The target was a bacterial nucleotidyltransferase domain-containing protein.

Target sequence: MSFTEAFRALNGLKRRKVIRDYVVIGAVAATNYMEPVFTEDIDVVILVDTDEEYRSTFTAISRQAEAQDGMHQVLGGVPVQLFPSTIMPLYRDTLEGARLVRLGNLRVKFASAEHLILLYLLAFRERDQLRVRFLLGDINEDRLQRLLERFDDEENTLAGRLQGLRGTSVPRESEMAPPQGEDEPLA

Starting minibinder sequence: MALTPEERAELEEILAQMDPEDAEAVREIVATPLGNPRRMLNFLRRNPNSPGPTSAYIQSYRIR

Here is the predicted structure of the unmutated complex.
Amino acid sequence: MSFTEAFRALNGLKRRKVIRDYVVIGAVAATNYMEPVFTEDIDVVILVDTDEEYRSTFTAISRQAEAQDGMHQVLGGVPVQLFPSTIMPLYRDTLEGARLVRLGNLRVKFASAEHLILLYLLAFRERDQLRVRFLLGDINEDRLQRLLERFDDEENTLAGRLQGLRGTSVPRESEMAPPQGEDEPLA
Amino acid sequence: MALTPEERAELEEILAQMDPEDAEAVREIVATPLGNPRRMLNFLRRNPNSPGPTSAYIQSYRIR
């Protein structure tokens, strides 16, 4: 079984302008980089600019979905969780940095391994930590560090979590007295 | 940014009226520095009894 009909339904919503854009995240996206894990659901970030737009978009999707299953919209026979891009800047960047993958005649955006790592470092449950360890086998280290610099908090929570999973602690450059005037990420 | 004691009290009043699973998720989210507790409180003020979109919003802080 594949999720093809769900992606066809999501692409249809985009074509009809019910949604502006979306990116696949979570366990389904992770299968591009690691052994498949069982999941019955699809997680997607949808592009919205405000929490109110999220609410109106959620309602518009509900009118076209096959059913609602709690918080999930059933599309193409699959429960889909809709994540608003407004939760934090990382969610929108996941869409902007997505990989476009061809699935037969469909084109679907999937989160990069590096973005997935940050998203799992945010959630940081025991299962998420295991997924980070697997994803680390298929990453560009410089891209990962640049994402941490852009999206970590001032306490370096995500970097600290990552170093704990690797078993070593390394100061970030932002924790040293950095030179002023270089291109620093905006919050 | 952490909620003030007054904001925390208001949040607990809201949580008492919602699905216990969602209420517990909110407590976990607002307890972390990476959560946005004031944004969460503002969202809940506007949507206290809207279980579909409200639950989906709350659960969007944690991917699966």
């Amino acid at each position: 079984m594949s999720f093809t009909e769900a992606f066809r339904a999501l692409n249809g919503l985009k074509r009809r302008k019910v949604i502006r854009d979306y990116v696949v995240i979570g366990a389904v996206a992770a299968t591009n980089y690691m052994e498949p894990v069982f999941t019955e659901d699809i997680d997607v970030v949808i592009l919205v600019d405000t929490d109110e737009e999220y609410r109106s978009t959620f309602t518009a999707i509900s009118r076209q979905a096959e059913a609602q299953d709690g918080m999930h919209q059933v599309l193409g026979g699959v429960p889909v969780q809709l994540f608003p891009s407004t939760i934090m800047p990382l969610y929108r960047d996941t869409l902007e940095g997505a990989r476009l993958v061809r699935l037969g005649n469909l084109r679907v955006k999937f989160a990069s391994a590096e973005h997935l790592i940050l998203l799992y470092l945010l959630a940081f449950r025991e299962r998420d930590q295991l997924r980070v360890r697997f994803l680390l086998g298929d990453i560009n280290e410089d891209r990962l560090q640049r994402l941490l610099e852009r999206f970590d908090d001032e306490e370096n929570t995500l970097a600290g979590r990552l170093q704990g999973l690797r078993g070593t602690s390394v100061p970030r450059e932002s924790e040293m007295a950095p030179p002023q005037g270089e291109d620093e990420p905006l919050a | 940014m952490a909620l003030t004691p007054e904001e925390r009290a208001e949040l607990e009043e809201i949580l008492a009226q919602m699905d216990p699973e969602d209420a517990e998720a909110v407590r976990e989210i607002v307890a972390t520095p990476l959560g946005n507790p004031r944004r969460m409180l503002n969202f809940l003020r506007r949507n206290p009894n809207s279980p579909g979109p409200t639950s989906a919003y709350i659960q969007s802080y944690r991917i699966r």

All structures and binding effects described here were computed, and only experiments could confirm them.

Round 1 made four mutations in the binder: Arg39Leu, Phe43Leu, Gln59Glu and Arg64Tyr. Arg39 had a salt bridge to target Asp51 and a hydrogen bond to the target's Thr86 backbone. Phe43 lay against target Asp51 and Arg55, and Gln59 touched target Met71 and Gln81. The C-terminal Arg64 formed salt bridges with target Asp41 and Asp43 and hydrogen bonds with target His72 and Gln81. Following these mutations, the target was predicted to be bound far worse than by the parent, the best design so far. No reliable complex emerged. Losing both arginines' salt bridges may have hurt, but no single mutation could be blamed.

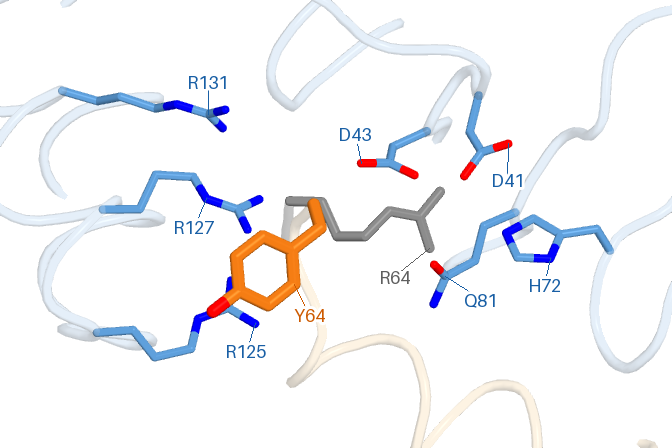
Arg64Tyr laid onto the parent's pose near target Asp41, Asp43, His72 and Gln81, with the old side chain gray, the new one orange and target residues blue. Each close-up shows one of several predicted models, with close polar atoms joined by dashes; the text counts only contacts that most of the models share.

Round 2 tested Asn47Gly, at a binder loop residue that rested against target Arg55 and hydrogen-bonded to it. Relative to the parent, the mutation made a better predicted binder, and it was carried forward. Gly47 only grazed target Arg55, which instead gained a hydrogen bond from the backbone of binder Phe43. Elsewhere, binder Arg64 lost its salt bridge to target Asp43 and its hydrogen bond to target His72. Glycine may have let the loop settle differently, though the contacts did not clearly account for the gain.

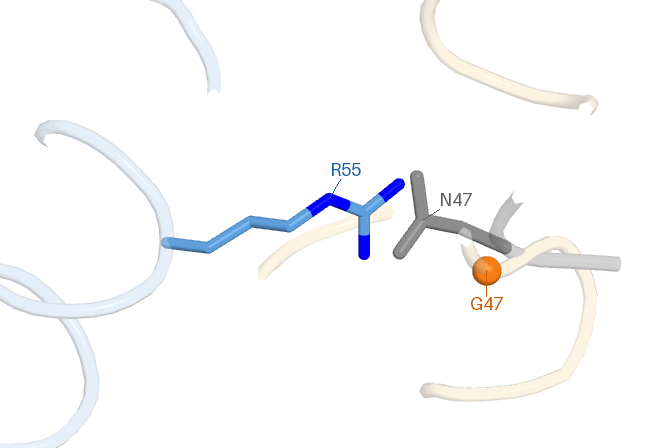
Asn47Gly beside target Arg55.

Round 3 made Tyr57Gly in the binder's fourth helix. The tyrosine hydrogen-bonded to target Asp51 and nestled among target Tyr54, Pro84 and Ile87. Predicted binding under this mutation was severely impaired. Gly57 merely brushed target Tyr54 and Phe58, and binder Pro53, Ser60 and Arg64 also lost contacts. Removing the ring probably left a hydrophobic patch uncovered, and glycine may also have weakened the helix.

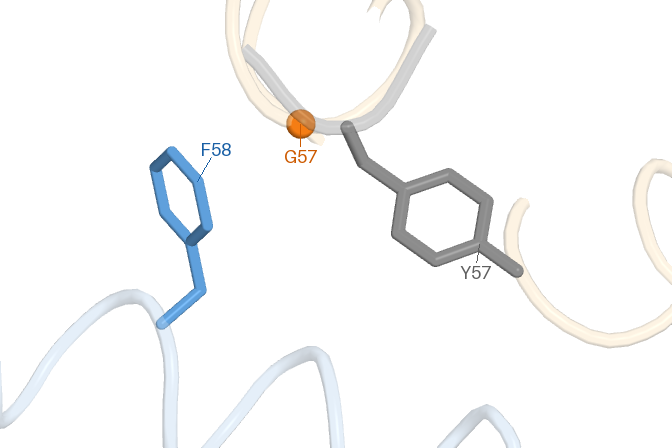
Tyr57Gly near target Phe58, with the old binder laid onto the new pose.

Round 4 tried Phe43Tyr in the binder's third helix, where the phenylalanine lay against target Asp51, Tyr54 and Arg55 and made its backbone hydrogen bond to the last of these. Against the target, the Phe43Tyr form was predicted to perform far worse than the parent. Tyr43 still met target Asp51 and Arg55, but lost both the contact with target Tyr54 and the hydrogen bond. The added hydroxyl may have kept the ring from seating as before.

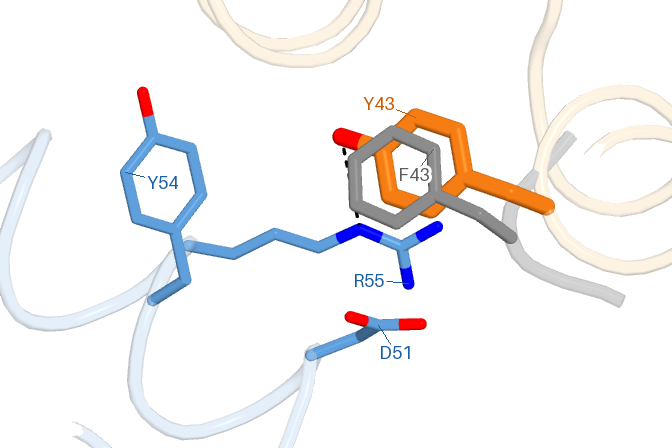
Phe43Tyr with target Asp51, Tyr54 and Arg55.

Round 5 replaced the same ring, lying against target Asp51, Tyr54 and Arg55, through Phe43Leu. Introduced into the binder, the mutation gave a predicted affinity that was badly compromised. Leu43 scarcely reached target Asp51. Binder Arg46 lost a salt bridge to target Glu52, and binder Arg39 and Tyr57 lost packing against target Thr86 and Pro84, respectively. Taken with round 4, this suggested that the position needed phenylalanine's particular shape, which neither a smaller aliphatic group nor a polar ring supplied.

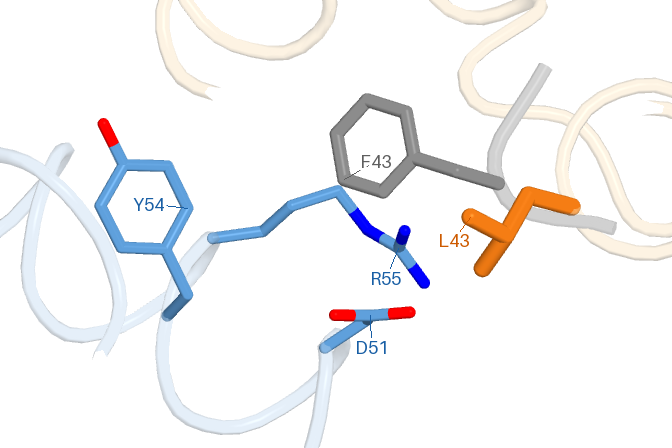
Phe43Leu with target Asp51, Tyr54 and Arg55.

Round 6 introduced Ser60Asn in the binder's fourth helix. The serine sat against target Phe83 and hydrogen-bonded to the backbone of target Leu82, while its own backbone bonded to target Tyr91. Carrying Ser60Asn, the binder was expected to bind far worse than the parent. It could not be placed on the target with any certainty. Asparagine can also form hydrogen bonds, so its extra bulk so close to the target's strand was the likelier problem.

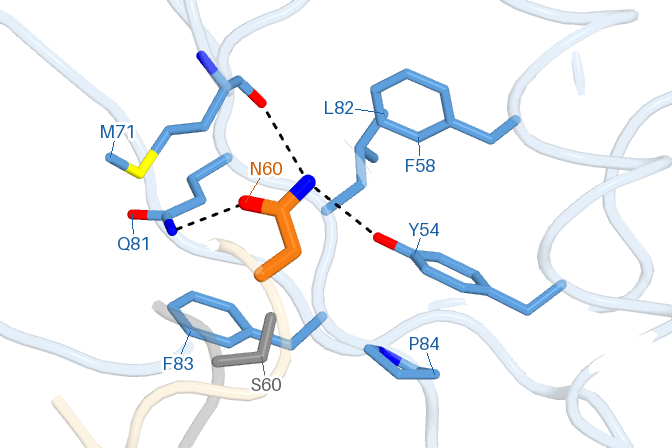
Ser60Asn near target Gln81, Leu82, Phe83 and Pro84.

Round 7 combined Leu34Val, Arg39Asn, Ser50Lys and Tyr57Ile. Binder Leu34 touched target Leu122, Asp153 and Leu158, Arg39 paired with target Asp51, Ser50 skimmed target Arg55, and Tyr57 covered target Tyr54, Pro84 and Ile87. Following these mutations, the target was predicted to be bound much more weakly than by the parent. The binder shifted on the target. Val34 kept the leucine's partners, Asn39 made a hydrogen bond to target Asp51 in place of the salt bridge, and Lys50 paired with target Glu52. Ile57 lay against target Tyr54, Arg55 and Phe58, while binder Gln59 and Ser60 lost their backbone hydrogen bonds. The new contacts apparently did not make up for displacing the fourth helix, though the mutation responsible was not isolated.

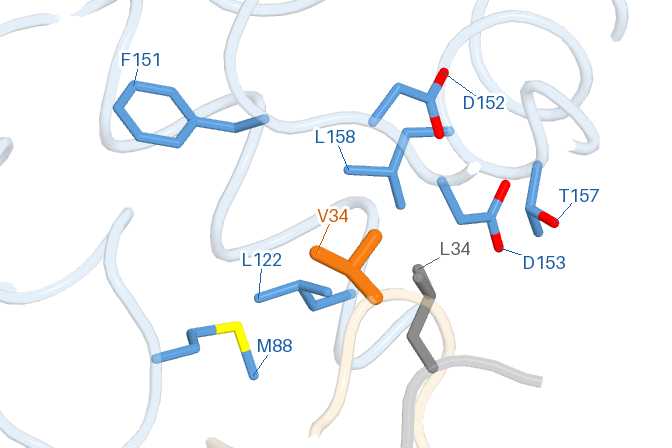
Leu34Val among target Leu122, Asp152, Asp153 and Leu158.

Round 8 tested Tyr57Arg, replacing the binder ring that bonded to target Asp51 and covered target Tyr54, Pro84 and Ile87. Relative to the parent, this made a far poorer predicted binder. The modelling found no dependable binding position. Although arginine could in principle pair with target Asp51, a flexible charged chain probably covered the hydrophobic patch poorly, consistent with the cost of removing the ring in round 3.

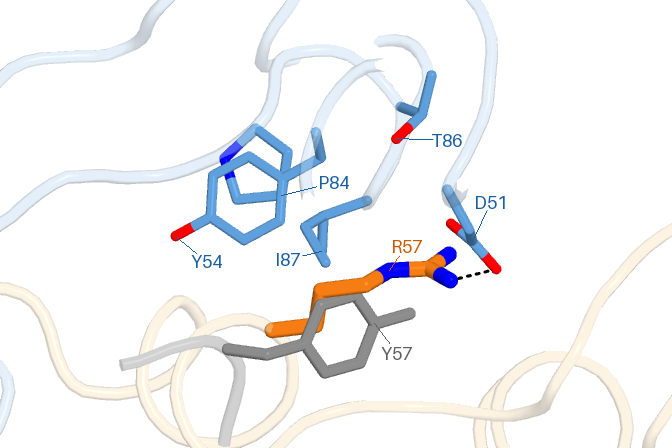
Tyr57Arg near target Asp51, Tyr54, Pro84 and Ile87.

Round 9 made Glu28Met in the binder's second helix, where the glutamate had no persistent contact with the target. Computed binding under this mutation was greatly impaired. Met28 found no lasting partner either, so the contacts did not explain the result.

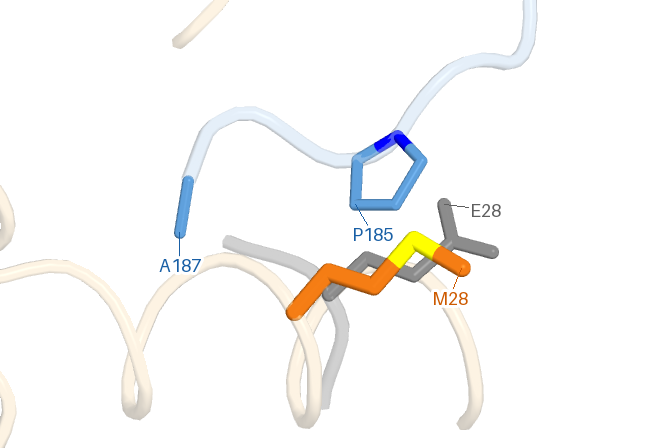
Glu28Met, shown with target Pro185 and Ala187.

Round 10 combined Phe43Leu, Ala56Gly, Tyr57Leu and Arg64Glu. Binder Phe43 and Tyr57 both lay against target Asp51 and Tyr54, Ala56 touched target Phe58, and the Arg64 backbone bonded to target Ala27 and Tyr120. Against the target, this form was predicted to perform far worse than the parent. Its placement could not be resolved. Phe43Leu had already been costly alone, and a glutamate near target Asp41 and Asp43 may have added repulsion.

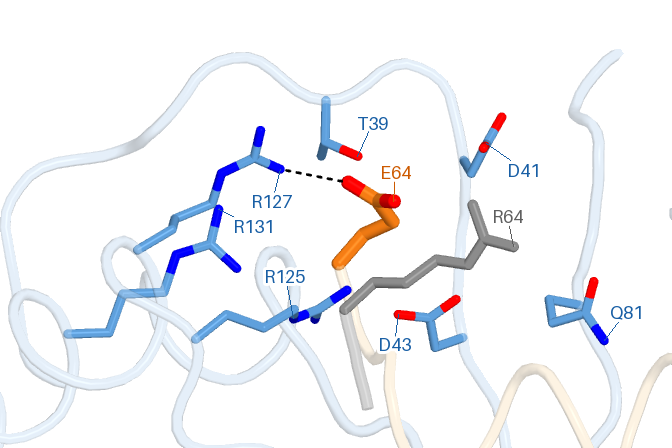
Arg64Glu near target Asp41, Asp43, Gln81 and Arg131.

Round 11 brought together Pro33Asp, Arg39Asp, Ala56Pro and Ile63Ala. Binder Pro33 grazed target Asp153 and Thr157, Arg39 paired with target Asp51, and Ala56 touched target Phe58. Ile63 tucked against target Ile25, Gly26, Leu119 and Tyr120. Introduced into the binder, these mutations gave a computed affinity that was heavily compromised. No trustworthy complex was obtained. Aspartates facing target aspartates, a proline within a helix and lost hydrophobic bulk were all plausible causes, and they could not be separated.

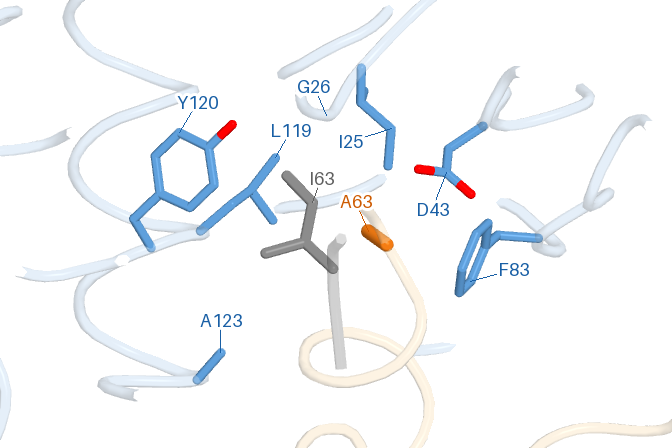
Ile63Ala among target Ile25, Gly26, Leu119 and Tyr120.

Round 12 tried Arg64Phe at the binder's C-terminus, which in the parent was held by backbone hydrogen bonds to target Ala27 and Tyr120. Carrying Arg64Phe, the binder was predicted to bind far worse than the parent. Phe64 lost those bonds and lay against target Ile25, Phe83, Tyr91 and Leu119. Binder Leu34 also lost contact with target Leu122 and Leu158. The ring seemed to be drawn into the hydrophobic pocket used by binder Ile63, pulling the tail from its polar site.

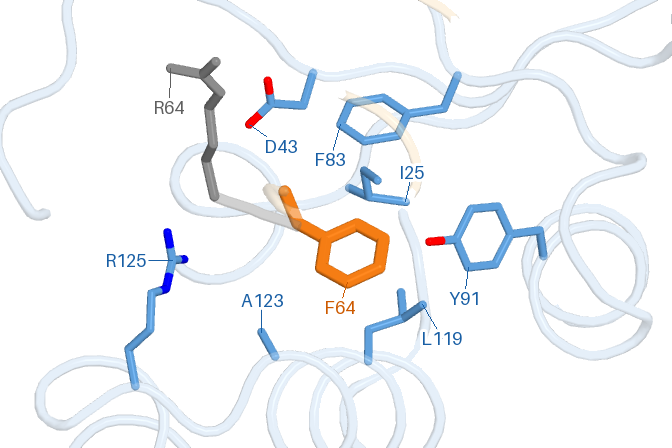
Arg64Phe with target Ile25, Phe83, Tyr91 and Leu119.

Round 13 combined Leu34Ile, Gly47Lys, Tyr57Ser and Arg64Tyr. Binder Leu34 touched target Leu122, Asp153 and Leu158, and Gly47 skimmed target Arg55. Tyr57 covered the patch around target Ile87, and the Arg64 backbone bonded to target Ala27 and Tyr120. Following these mutations, the target was expected to be bound far worse than by the parent. The binding arrangement remained uncertain. A small residue at binder position 57 and an aromatic one at 64 each resembled earlier costly mutations, so either could have contributed.

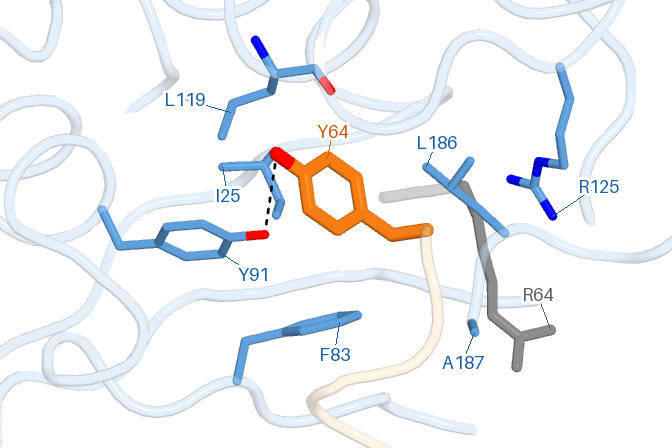
Arg64Tyr near target Ile25, Phe83, Tyr91 and Leu119.

Round 14 tested Ser60Tyr, at the binder serine that sat against target Phe83 and bonded to target Leu82 and Tyr91. Relative to the parent, this made a much poorer predicted binder. The variant had no well-defined place on the target. As with asparagine, there was probably too little room for the larger side chain.

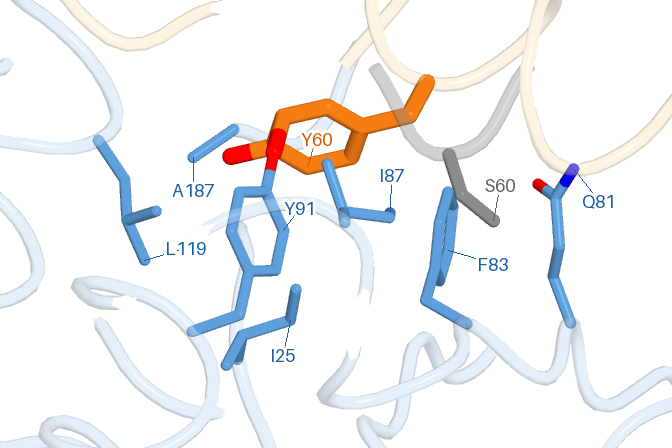
Ser60Tyr near target Gln81, Phe83, Ile87 and Tyr91.

Round 15 made Glu28Phe, at the binder glutamate that lacked a regular partner on the target. Predicted binding under this mutation was sharply impaired. Phe28 lightly brushed target Leu122 and Ala123, and binder Tyr61 gained contact with target Met88, neither of which explained the loss. Since methionine had also fared badly, the glutamate may have mattered through its charge or its effect on the binder's own fold.

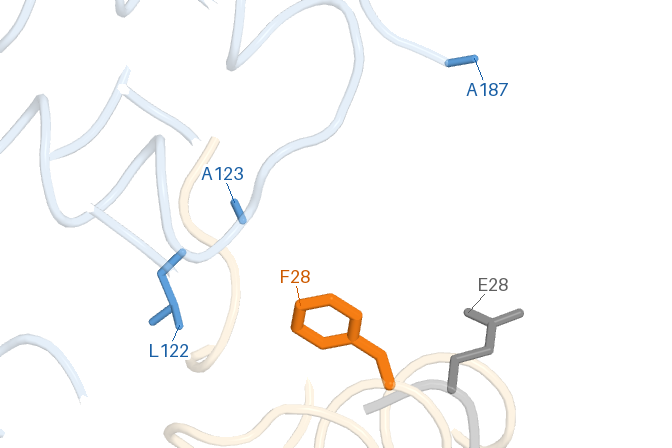
Glu28Phe near target Leu122 and Ala123.

Round 16 introduced Leu34Phe, at the binder loop residue lying against target Leu122, Asp153 and Leu158. Against the target, the Leu34Phe form was predicted to perform better than the parent, and it became the new parent. Phe34 kept those partners and also reached target Thr157. Binder Arg64 regained its salt bridge to target Asp43, and binder Ile63 gained contact with target Tyr91 while leaving target Ile25. The larger ring probably filled this partly hydrophobic site more completely.

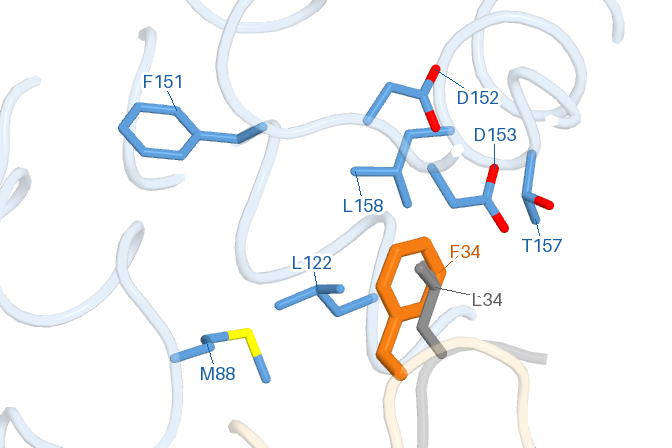
Leu34Phe among target Leu122, Asp153, Thr157 and Leu158.

Round 17 combined Gly47Asn, Pro53Phe, Ser55Arg and Ile63Val. Binder Gly47 skimmed target Arg55, Pro53 touched target Phe58, and Ser55 grazed target Met71. Ile63 sat among target Phe83, Tyr91, Leu119 and Tyr120. Introduced into the binder, these mutations gave an improved predicted affinity, and all four were carried forward. Asn47 restored its hydrogen bond to target Arg55, while binder Phe43 lost contact with that residue. Phe53 spread across target Tyr54, Arg55 and Phe58, the binder's new Arg55 lay against target Met71, and Val63 met target Ile25, Leu119 and Tyr120. Broader packing by the fourth helix may have helped, but no mutation could be credited alone. Reversing round 2 within an improved design showed that glycine was not essential at binder position 47.

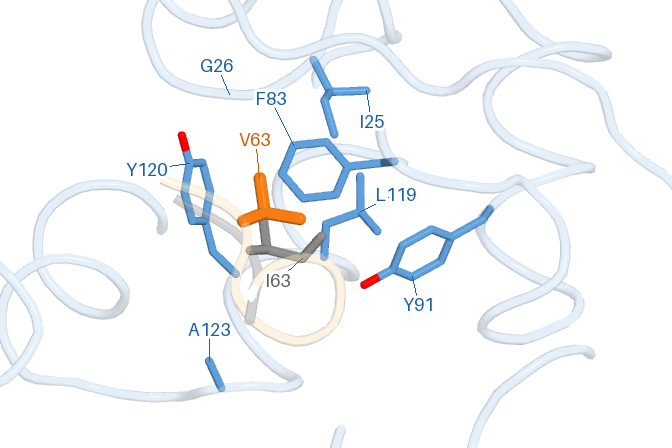
Ile63Val among target Ile25, Phe83, Tyr91, Leu119 and Tyr120.

Round 18 tried Ser60Met. In this parent, the binder serine rested against target Phe83 and Ile87, with its backbone bonded to target Tyr91. Carrying Ser60Met, the binder was predicted to bind far worse than the parent. No credible bound structure resulted. Amide, aromatic and flexible hydrophobic replacements had all fared badly here, which pointed to size as the likely limit.

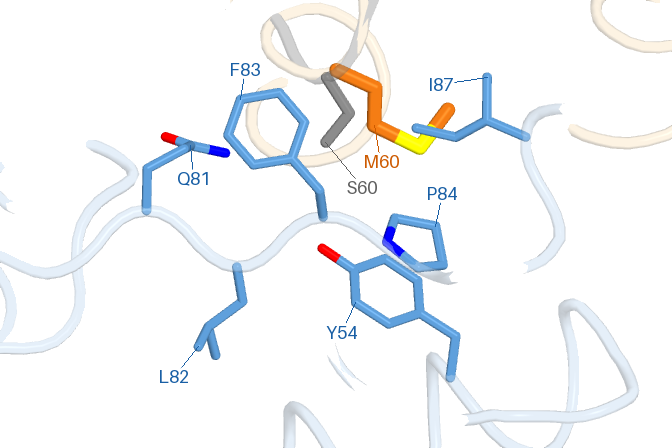
Ser60Met near target Leu82, Phe83, Pro84 and Ile87.

The best design overall came from round 17. It differed from the start by Leu34Phe, Pro53Phe, Ser55Arg and Ile63Val, had a confidently modelled interface, and was predicted to bind far better than the starting binder.

Final sequence: MALTPEERAELEEILAQMDPEDAEAVREIVATPFGNPRRMLNFLRRNPNSPGFTRAYIQSYRVR

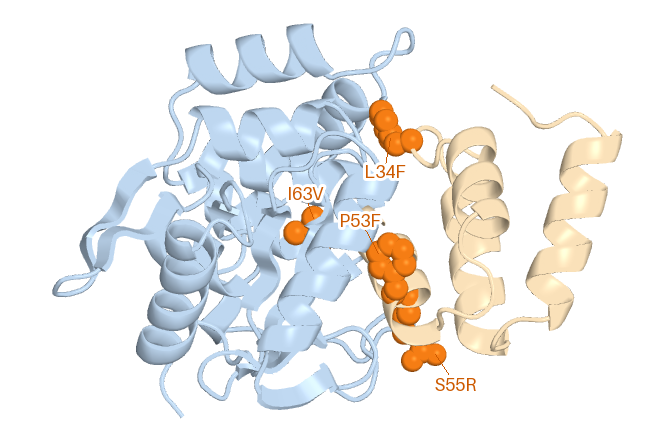
The whole final complex, with the target pale blue, the binder pale orange and the side chains that differ from the start as orange spheres.

The predictions favored aromatic side chains at particular binder positions: phenylalanine at 34 against target Leu122 and Leu158, phenylalanine at 43 beside target Asp51, and tyrosine at 57 over target Tyr54 and Ile87. They also favored a small serine at 60 against target Phe83, and arginine at 64, where it could pair with target Asp41 and Asp43 while its backbone bonded to target Ala27 and Tyr120. Less direct support, from combined mutations only, went to arginine at 39 facing target Asp51, phenylalanine at 53 over target Phe58, arginine at 55 against target Met71, and a branched hydrophobic residue at 63 beside target Leu119 and Tyr120. Binder position 47 accepted glycine or asparagine.

The mutations to avoid, according to the same predictions, were those that enlarged binder Ser60, removed the Tyr57 ring, swapped Phe43 for even a close relative, or put an aromatic residue at position 64. Hydrophobic replacements for binder Glu28 were also disfavored, even though that residue made no lasting contact with the target.